Stepwise changes to a three-helix contact surface on thioredoxin

The most distinctive residue of the site was a tryptophan, exposed in a loop beside the first cysteine of the target's active-site motif. The target was a thioredoxin from Burkholderiales, one of a family of small redox proteins that work through a pair of cysteines. The sequence used may be one domain of the full protein.

Target sequence: MGSLSEVGHAAWRGAAEILQQRLGCGGPGEPALLACFCAAWCYVCADWRPVFETQASAHPELRFVWVDIEDEADWCDALDIENFPTLLLMREGAVVHAGPVLARAATLEALLARVG

The binder was a helical minibinder of 93 residues.

Starting design: NPNKELLRLLLKFRLMSKQFLQAEDLEHAKHYKELLEEVTKDIKEFAEKNGIKVGSEEELKKWMAEQGKEKRAEQIIKLDKKVKRKIKKLDAQ

Structure prediction before any mutation:
């Protein structure tokens, strides 16, 4: 089963393109984009952030990006975020993952191993 | 733009509500309750200051449909009912 409906996929593609434009990542020939969507008031996000940031050194082929959904509400509202954390991975101009994950290093590593 | 800011506050309410309803830790649930009370007050005061009518379910649906967000209005209404029930349970403890 694909991870996105056509409407949800368009919103996640739009989000990825915004971040690609800002940061120069996720597109062809660029470092892959790994964005985490979270909120400052969320306890799970507070615990997760240092784990997410520690993984950056283990994955130099990815640009790790933290997105606060309130700071970016204009485009984050269209994302059907149901839970935190939610990850977006864009590689070579394609969104290859968008959805919630368990806030654990092992779950992140399993995701990255599965999608590549 | 006051419509844009009110939409941002409603997004905050929607996502806080989901976290509150999922919280199993009593301390986390009490803190989310406080956050929900704060954002609910912020929404009410901002709407009143700016003449935006969202005080009833019908008013919220109408205004959000004008913003192209009718699905979000239905989500918010359902979440609000669940939130109120959980708050009542917490207050009874």
């Amino acid at each position: 089963m694909g991870s996105l409906s056509e409407v949800g996929h368009a919103a996640w593609r739009g989000a990825a393109e915004i971040l690609q434009q800002r940061l120069g990542c996720g597109g062809p020939g660029e470092p892959a984009l790994l964005a985490c969507f979270c909120a400052a008031w969320c306890y799970v996000c507070a615990d997760w952030r240092p784990v997410f940031e520690t993984q950056a050194s283990a994955h130099p082929e990815l640009r790790f990006v933290w997105v606060d959904i309130e700071d970016e509400a204009d485009w984050c509202d269209a994302l059907d975020i149901e839970n935190f954390p939610t990850l977006l991975l864009m590689r070579e101009g394609a969104v290859v993952h968008a959805g919630p994950v368990l806030a654990r290093a092992a779950t992140l590593e399993a995701l990255l191993a599965r999608v590549g | 733009n006051p419509n844009k800011e009110l939409l941002r506050l409603l997004l905050k309410f929607r996502l806080m509500s989901k976290q509150f309803l999922q919280a199993e830790d009593l301390e986390h649930a009490k803190h989310y309750k406080e956050l929900l009370e704060e954002v609910t007050k912020d929404i009410k005061e901002f709407a009143e200051k700016n003449g935006i009518k969202v005080g009833s379910e019908e008013e919220l649906k109408k205004w959000m449909a004008e913003q192209g967000k009718e699905k979000r209005a239905e989500q918010i209404i359902k979440l609000d009912k669940k939130v109120k029930r959980k708050i009542k349970k917490l207050d009874a403890q």

The tryptophan was W41, followed by C42 and then by Y43, V44 and D47 on a helix. Around this partly aromatic surface lay an acidic one: E70, D74, D77, D80 and E82, with I69, A73, I81, N83 and F84 among them. The starting design covered W41 mainly with helix 1, reached Y43 with helix 2, and placed several lysines and arginines near the acids. All structures and all effects on binding described here were computed by a prediction model; none was measured in a laboratory. Each step below was compared with the working design, the best found up to that point.

The first step was M16→N. M16 sat on the binder's helix 1 and packed against the target's W41. Predicted affinity fell sharply, and the working design stayed as it was. The model no longer settled on a clear placement for N16, so there were no new contacts to read. Asparagine is smaller and more polar than methionine, and probably offered too little to a large aromatic ring.

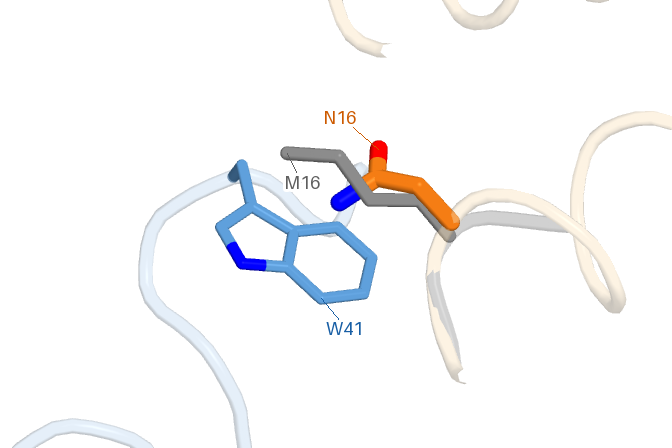
Close-up of M16→N, with the old side chain in gray, the new one in orange and the target's W41 in blue. The close-ups each come from a single predicted structure, whose polar contacts are dashed; only those that persist from model to model count as bonds in the text.

The next step paired R8→F with H28→W. On helix 1, R8 formed a salt bridge with the target's E70 and packed on A73; on helix 2, H28 packed on Y43. Predicted affinity was essentially unchanged, and neither change was kept. The binder shifted on the target, F8 packed on I69, A73 and D77, and W28 still packed on Y43. Aromatic contact may have made up for the lost charge pairing at position 8, but the pair cannot be separated.

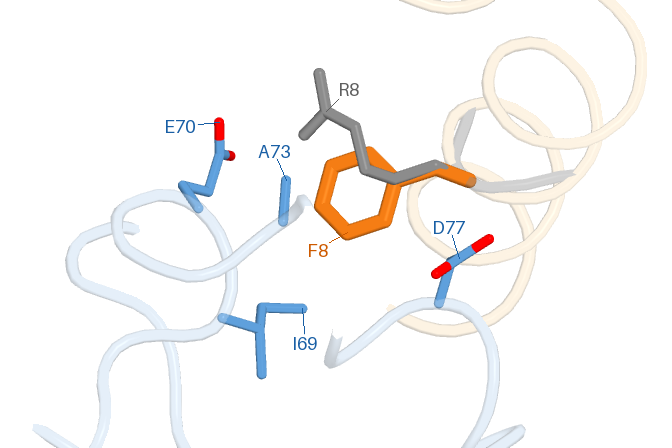
Close-up of R8→F, with the old binder laid onto the new pose and the target's I69, E70, A73 and D77 drawn.

K12→R and R72→A came together. K12, on helix 1, packed on the target's E70 and formed a salt bridge with it. R72, on helix 4, hydrogen-bonded to the backbone of D77 and formed a salt bridge with D80. The altered binder was predicted to bind worse, so the working design was retained. R12 kept the pairing with E70 and added packing on W41, whereas A72 made no lasting contact. The loss of R72's charge is a possible cause, though the step did not isolate it.

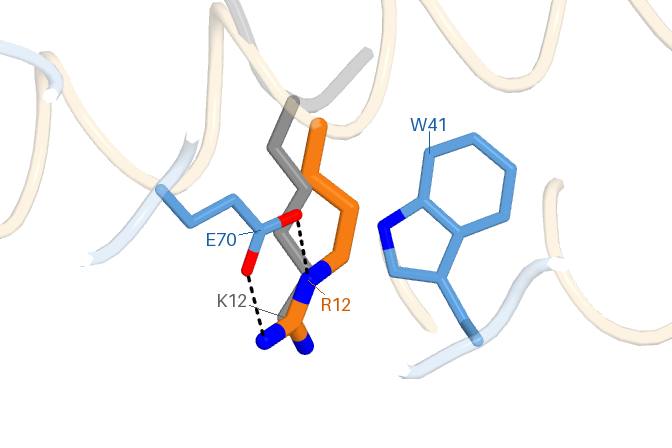
Close-up of K12→R, with the target's W41 and E70 drawn.

In the following step K12→N was combined with L15→I. K12 had the same contacts with E70 as before, and L15, also on helix 1, packed on the target's W41 and I69. Predicted affinity barely moved, and the changes were not carried forward. The binder took up a different pose: N12 packed on W41 and Y43 and hydrogen-bonded to their backbones, while I15 packed on C42, V44 and F84. Since the whole arrangement differed, the result said little about either position in the original pose.

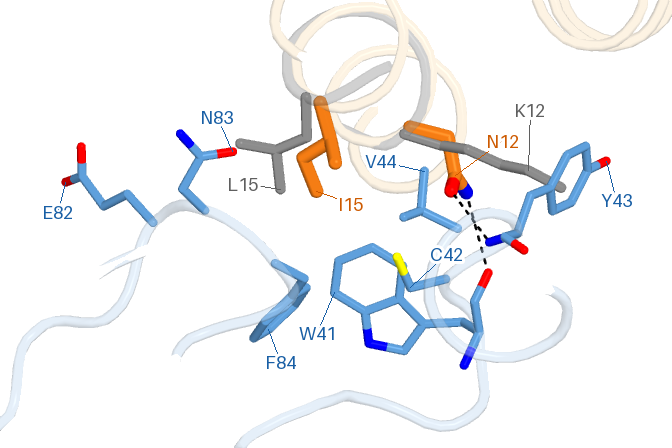
Close-up of L15→I and K12→N, with the old binder laid onto the new pose and the target's W41, C42, Y43, V44, E82, N83 and F84 drawn.

Next came K4→A and L35→M. K4, near the start of helix 1, formed a salt bridge with the target's D74, and L35, on helix 2, only grazed W41. Predicted affinity rose, and both changes entered the working design. A4 touched nothing steadily, while M35 now packed on W41. Methionine's long, flexible side chain may have suited the tryptophan, but the gain belonged to the pair.

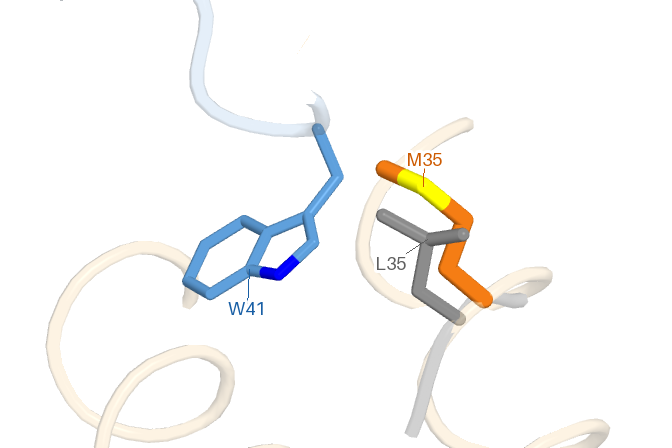
Close-up of L35→M, with the target's W41 drawn.

K18→Q was then tried with M35→S. K18, on helix 1, packed on the target's E82 and formed a salt bridge with it; M35 packed on W41. The model predicted no real difference in affinity, and the working design kept K18 and M35. Q18 still packed on E82 without the charge pairing, S35 lost its hold on W41, and the hydrogen bond between the binder's H31 and the target's Y43 disappeared. The contacts do not explain why these losses cost so little.

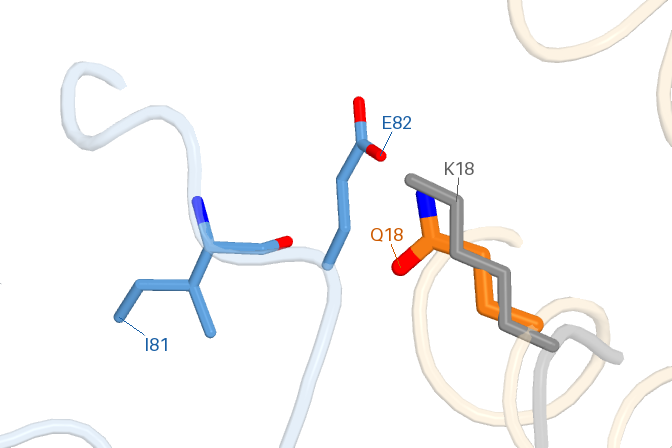
Close-up of K18→Q, with the target's I81 and E82 drawn.

The changes K12→F and H31→V touched two helices. K12 packed on the target's W41 and E70, and H31, on helix 2, packed on Y43 and hydrogen-bonded to it. Predicted affinity dropped steeply, and the working design was left alone. F12 packed only on E70, and V31 kept its packing on Y43 but not the hydrogen bond. Both new side chains were nonpolar, which probably suited a charged and polar surface poorly; the share of each is unknown.

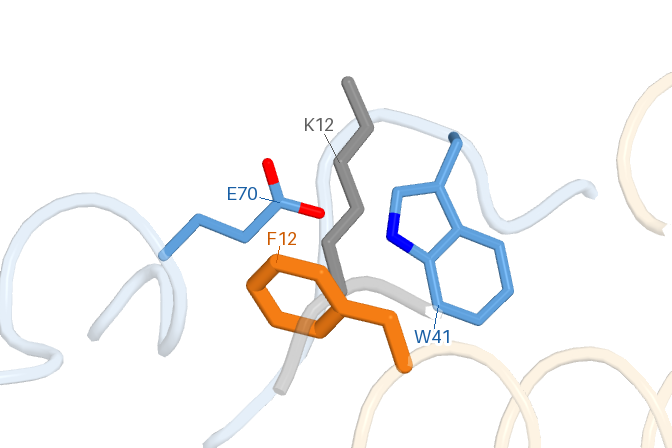
Close-up of K12→F, with the target's W41 and E70 drawn.

Two neighbors on helix 2 changed together in H31→Y and Y32→F. H31 packed on and hydrogen-bonded to the target's Y43; Y32 packed on W41 and Y43 and hydrogen-bonded to the backbone of Y43. Predicted affinity held steady, and the original pair was retained. Y31 packed on Y43 and hydrogen-bonded to the backbone of W41, while F32 kept its packing on both aromatics. Both positions remained aromatic, which may be why little was lost.

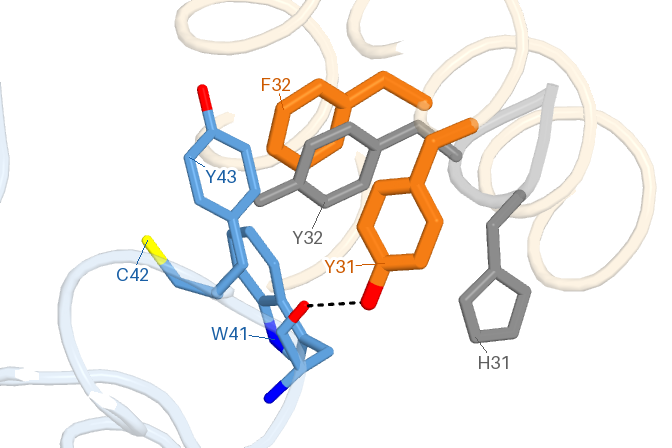
Close-up of Y32→F and H31→Y, with the target's W41, C42 and Y43 drawn.

A4→V and Q22→T followed, both on helix 1. A4 had no steady contact with the target, and Q22 hydrogen-bonded to N83. The new version was predicted to bind worse and was set aside. V4 came no closer than a light touch on D74, and T22 reached nothing. Threonine is shorter than glutamine, so the lost hydrogen bond is a plausible cause, although V4 cannot be excluded.

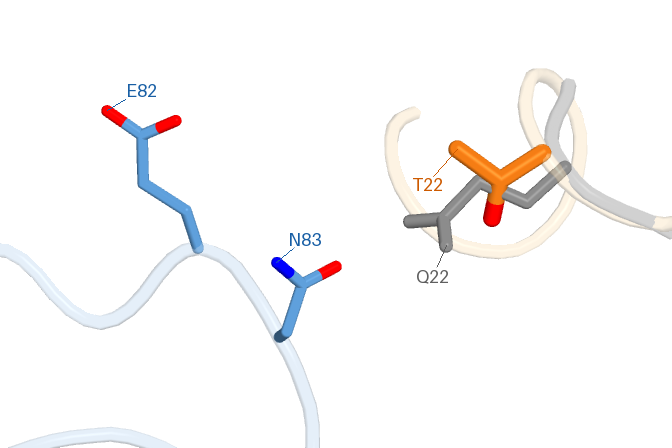
Close-up of Q22→T, with the target's E82 and N83 drawn.

R72→T was tested alone. In the working design R72, on helix 4, hydrogen-bonded to the backbone of the target's D77 and formed salt bridges with D77 and D80. Predicted affinity rose, and T72 joined the working design. T72 itself made only slight contact with D80. Elsewhere, the binder's R14 gained a salt bridge with D80 and K12 one with E70, while R8 exchanged its contacts with E70 and A73 for packing on D77. The new charge pairs may have offset those lost, but the contacts do not fully account for the gain.

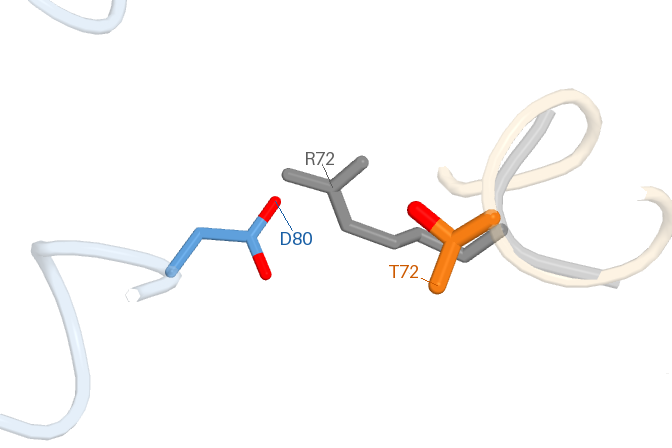
Close-up of R72→T, with the old binder laid onto the new pose and the target's D80 drawn.

R8→I and Q19→M were introduced together on helix 1. R8 now packed on the target's D77, and Q19 packed on W41 and C42 and hydrogen-bonded to N83. Predicted affinity fell heavily, and neither change was adopted. I8 still packed on D77, and M19 packed on W41, C42, N83 and F84 but made no hydrogen bond. Extra nonpolar contact apparently did not replace the polar link to N83, though removing the charge of R8 may also have hurt.

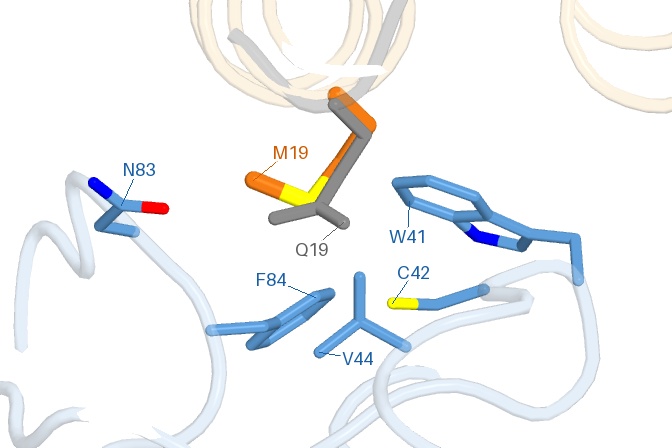
Close-up of Q19→M, with the target's W41, C42, V44, N83 and F84 drawn.

With K18→L and T72→S, attention returned to two earlier positions. K18 formed a salt bridge with the target's E82, hydrogen-bonded to its backbone and packed on N83; T72 lightly touched D80. The pair was predicted to bind worse, leaving the working design intact. L18 only brushed E82 and N83, and S72 touched D80 as lightly as threonine had. A nonpolar leucine was probably a poor partner for an acid, but S72 shared in the result.

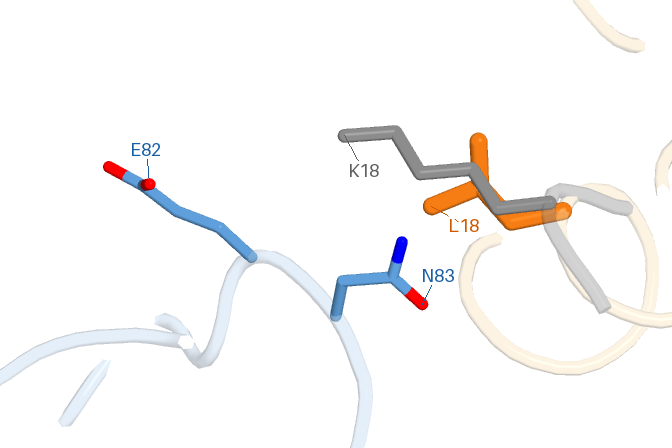
Close-up of K18→L, with the target's E82 and N83 drawn.

L15→M was a single change on helix 1, where L15 now packed on the target's W41, I81, E82, N83 and F84. Predicted affinity stayed level, and leucine was kept. M15 packed on W41, I69, I81, E82 and F84, a closely similar set. The two side chains are both nonpolar and of comparable size, which probably explains the exchange.

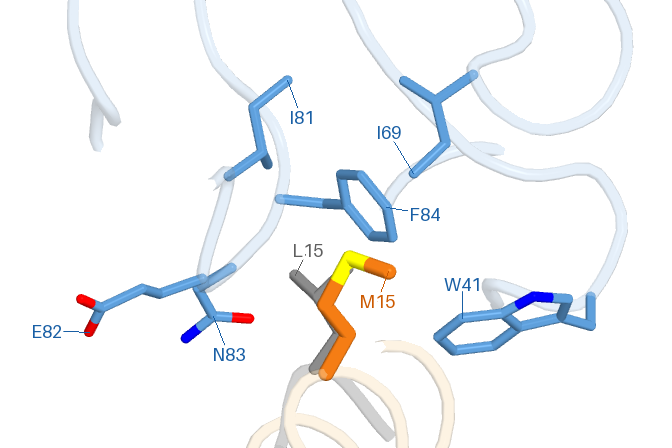
Close-up of L15→M, with the target's W41, I69, I81, E82, N83 and F84 drawn.

K18→Y altered position 18 on its own. K18 still had its salt bridge with the target's E82, its hydrogen bond to that residue's backbone and its packing on N83. This binder was predicted to bind worse, and K18 remained. Y18 packed on E82 but made neither polar contact. Contact with an aromatic ring seems not to have replaced a positive charge beside an acid.

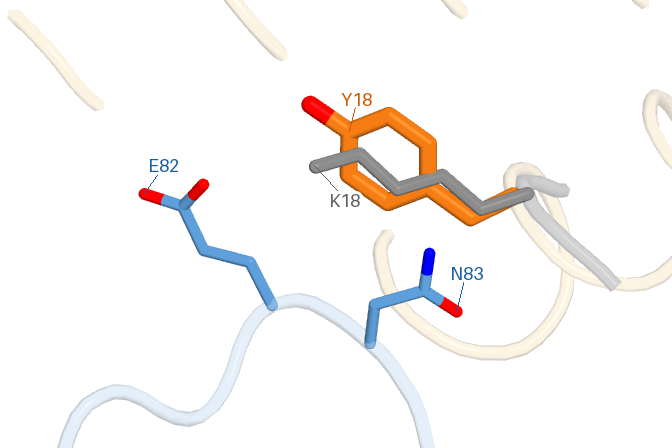
Close-up of K18→Y, with the target's E82 and N83 drawn.

L15→A and Q19→N shortened two side chains one helical turn apart. L15 packed on the target's W41, I81, E82, N83 and F84; Q19 packed on W41 and C42 and hydrogen-bonded to N83. Predicted affinity collapsed, and the working design was unchanged. The model gave no clear position for either new residue. Lost bulk and reach in the middle of the interface are the likely cause, with no way to divide the blame.

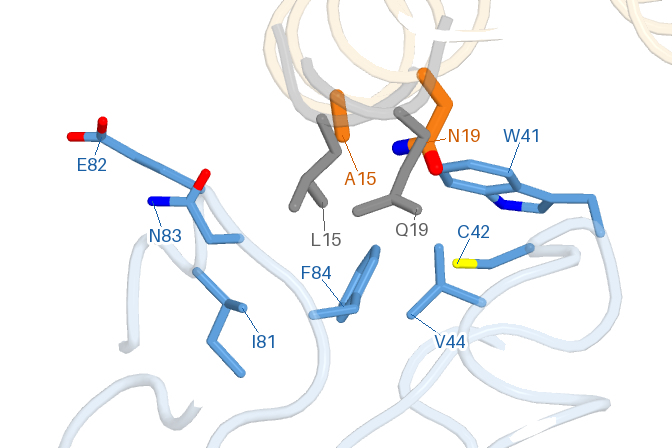
Close-up of L15→A and Q19→N, with the target's W41, C42, V44, I81, E82, N83 and F84 drawn.

Q19→V then examined position 19 alone, starting from the same contacts with the target's W41, C42 and N83. Predicted affinity fell by a wide margin, and glutamine stayed. V19 packed on W41 only, and the binder's K18 also lost its hydrogen bond to the backbone of E82. Valine is shorter and cannot hydrogen-bond through its side chain, so the loss of the polar contact with N83 probably mattered.

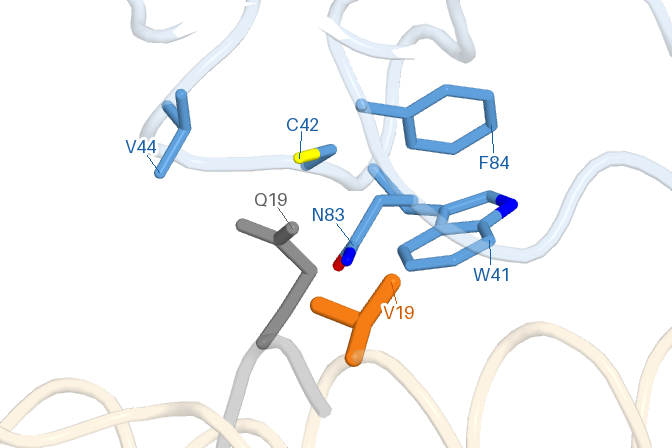
Close-up of Q19→V, with the target's W41, C42, V44, N83 and F84 drawn.

R14→Y and H28→R were made in one step. R14, on helix 1, formed salt bridges with the target's D80 and E82 and packed on E82; H28, on helix 2, packed on Y43. Predicted affinity rose, and both changes were carried forward. Y14 kept the packing on E82 without the salt bridges, while R28 packed on Y43 and formed a salt bridge with D47. That new charge pair may have helped, but the step did not show which change was responsible.

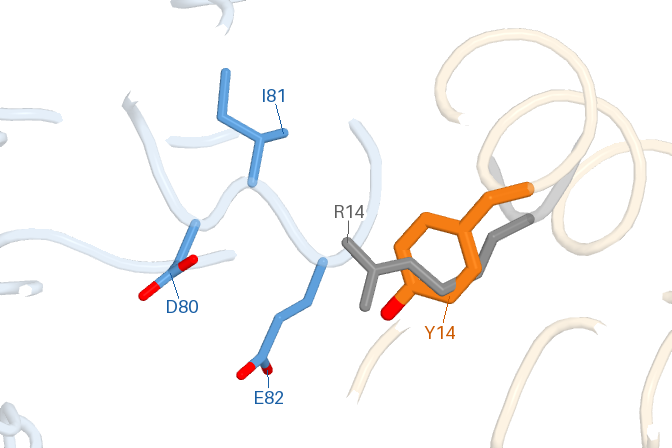
Close-up of R14→Y, with the target's D80, I81 and E82 drawn.

L15→F was joined with K69→V. L15 packed on the target's W41, I81, E82, N83 and F84. K69, in a loop, hydrogen-bonded to the backbones of D77 and L79 and formed a salt bridge with D80. Predicted affinity plunged, and the working design stood. Neither new residue had a clear placement. Phenylalanine may have been too bulky for the space leucine filled, and valine could not replace lysine's charge; either could have been at fault.

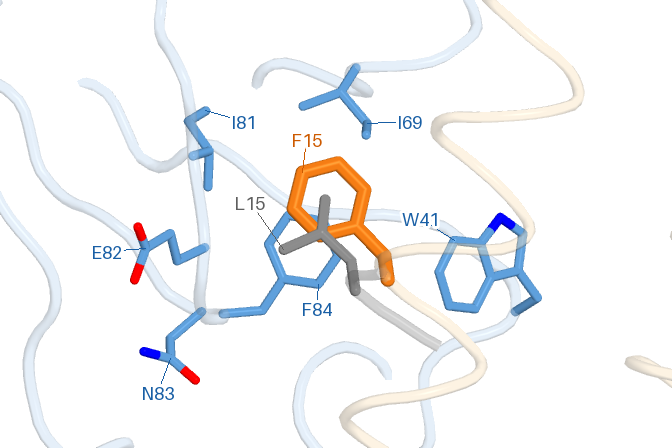
Close-up of L15→F, with the target's W41, I69, I81, E82, N83 and F84 drawn.

L11→F and Q19→K were again both on helix 1. L11 packed on the target's D77, and Q19 packed on W41 and C42 and hydrogen-bonded to N83. Predicted affinity was far lower, and the changes were not retained. The model again found no clear placement for either residue. A bulkier ring at 11 and a charge in place of a neutral amide at 19 are both possible causes.

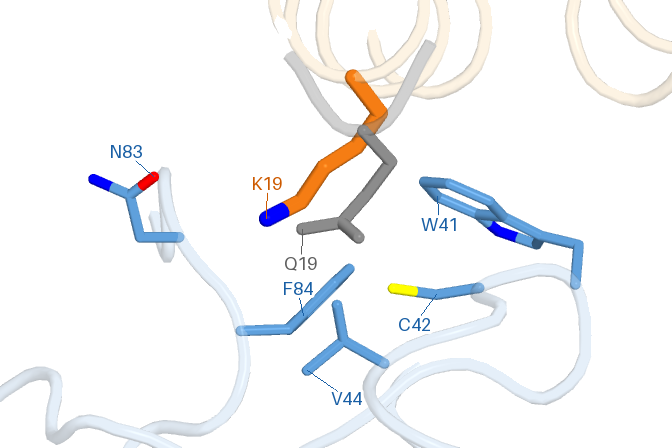
Close-up of Q19→K, with the target's W41, C42, V44, N83 and F84 drawn.

The best design overall was therefore the working design that emerged from the step with R14→Y and H28→R. It differed from the starting design by K4→A, R14→Y, H28→R, L35→M and R72→T, and its predicted affinity was far higher.

Final design: NPNAELLRLLLKFYLMSKQFLQAEDLERAKHYKEMLEEVTKDIKEFAEKNGIKVGSEEELKKWMAEQGKEKTAEQIIKLDKKVKRKIKKLDAQ

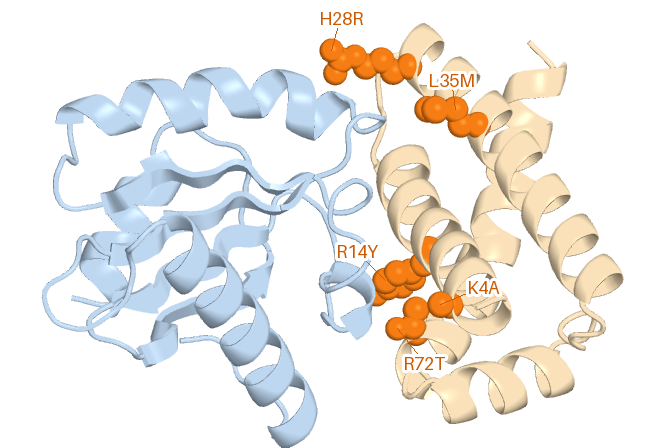
The whole final complex, with the target in pale blue, the binder in pale orange and the side chains that differ from the start shown as orange spheres.

Taken together, the predictions favored a binder that covered W41 with nonpolar side chains and met the surrounding polar groups with matching ones. On helix 1, position 16 needed a nonpolar residue such as methionine against W41, since asparagine alone was costly. Position 15 accepted leucine or methionine; alanine and phenylalanine appeared only in pairs that failed badly in the model. Position 19 was the most demanding: glutamine packed on W41 and C42 and reached N83, valine alone was much worse, and methionine, asparagine and lysine all sat in pairs with large predicted losses.

Near E82, lysine was favored at position 18. Tyrosine alone was worse, and leucine was worse in a pair, but glutamine in another pair cost nothing clear, so a polar side chain may suffice. Glutamine at 22 could reach N83, and its replacement by threonine was part of a step that lowered predicted affinity. Lysine at 12 faced E70; phenylalanine there belonged to a much weaker pair.

On helix 2, aromatic side chains at 31 and 32 suited W41 and Y43, and arginine at 28 could add a salt bridge with D47. That arginine and tyrosine at 14 were favored together, as were alanine at 4 and methionine at 35, so their separate worth remains open. More charge was not always better: replacing R72 with threonine, by itself, raised predicted affinity. What the predictions advised against most clearly was a small polar residue under W41 at 16, the loss of glutamine at 19, and an aromatic in place of lysine at 18.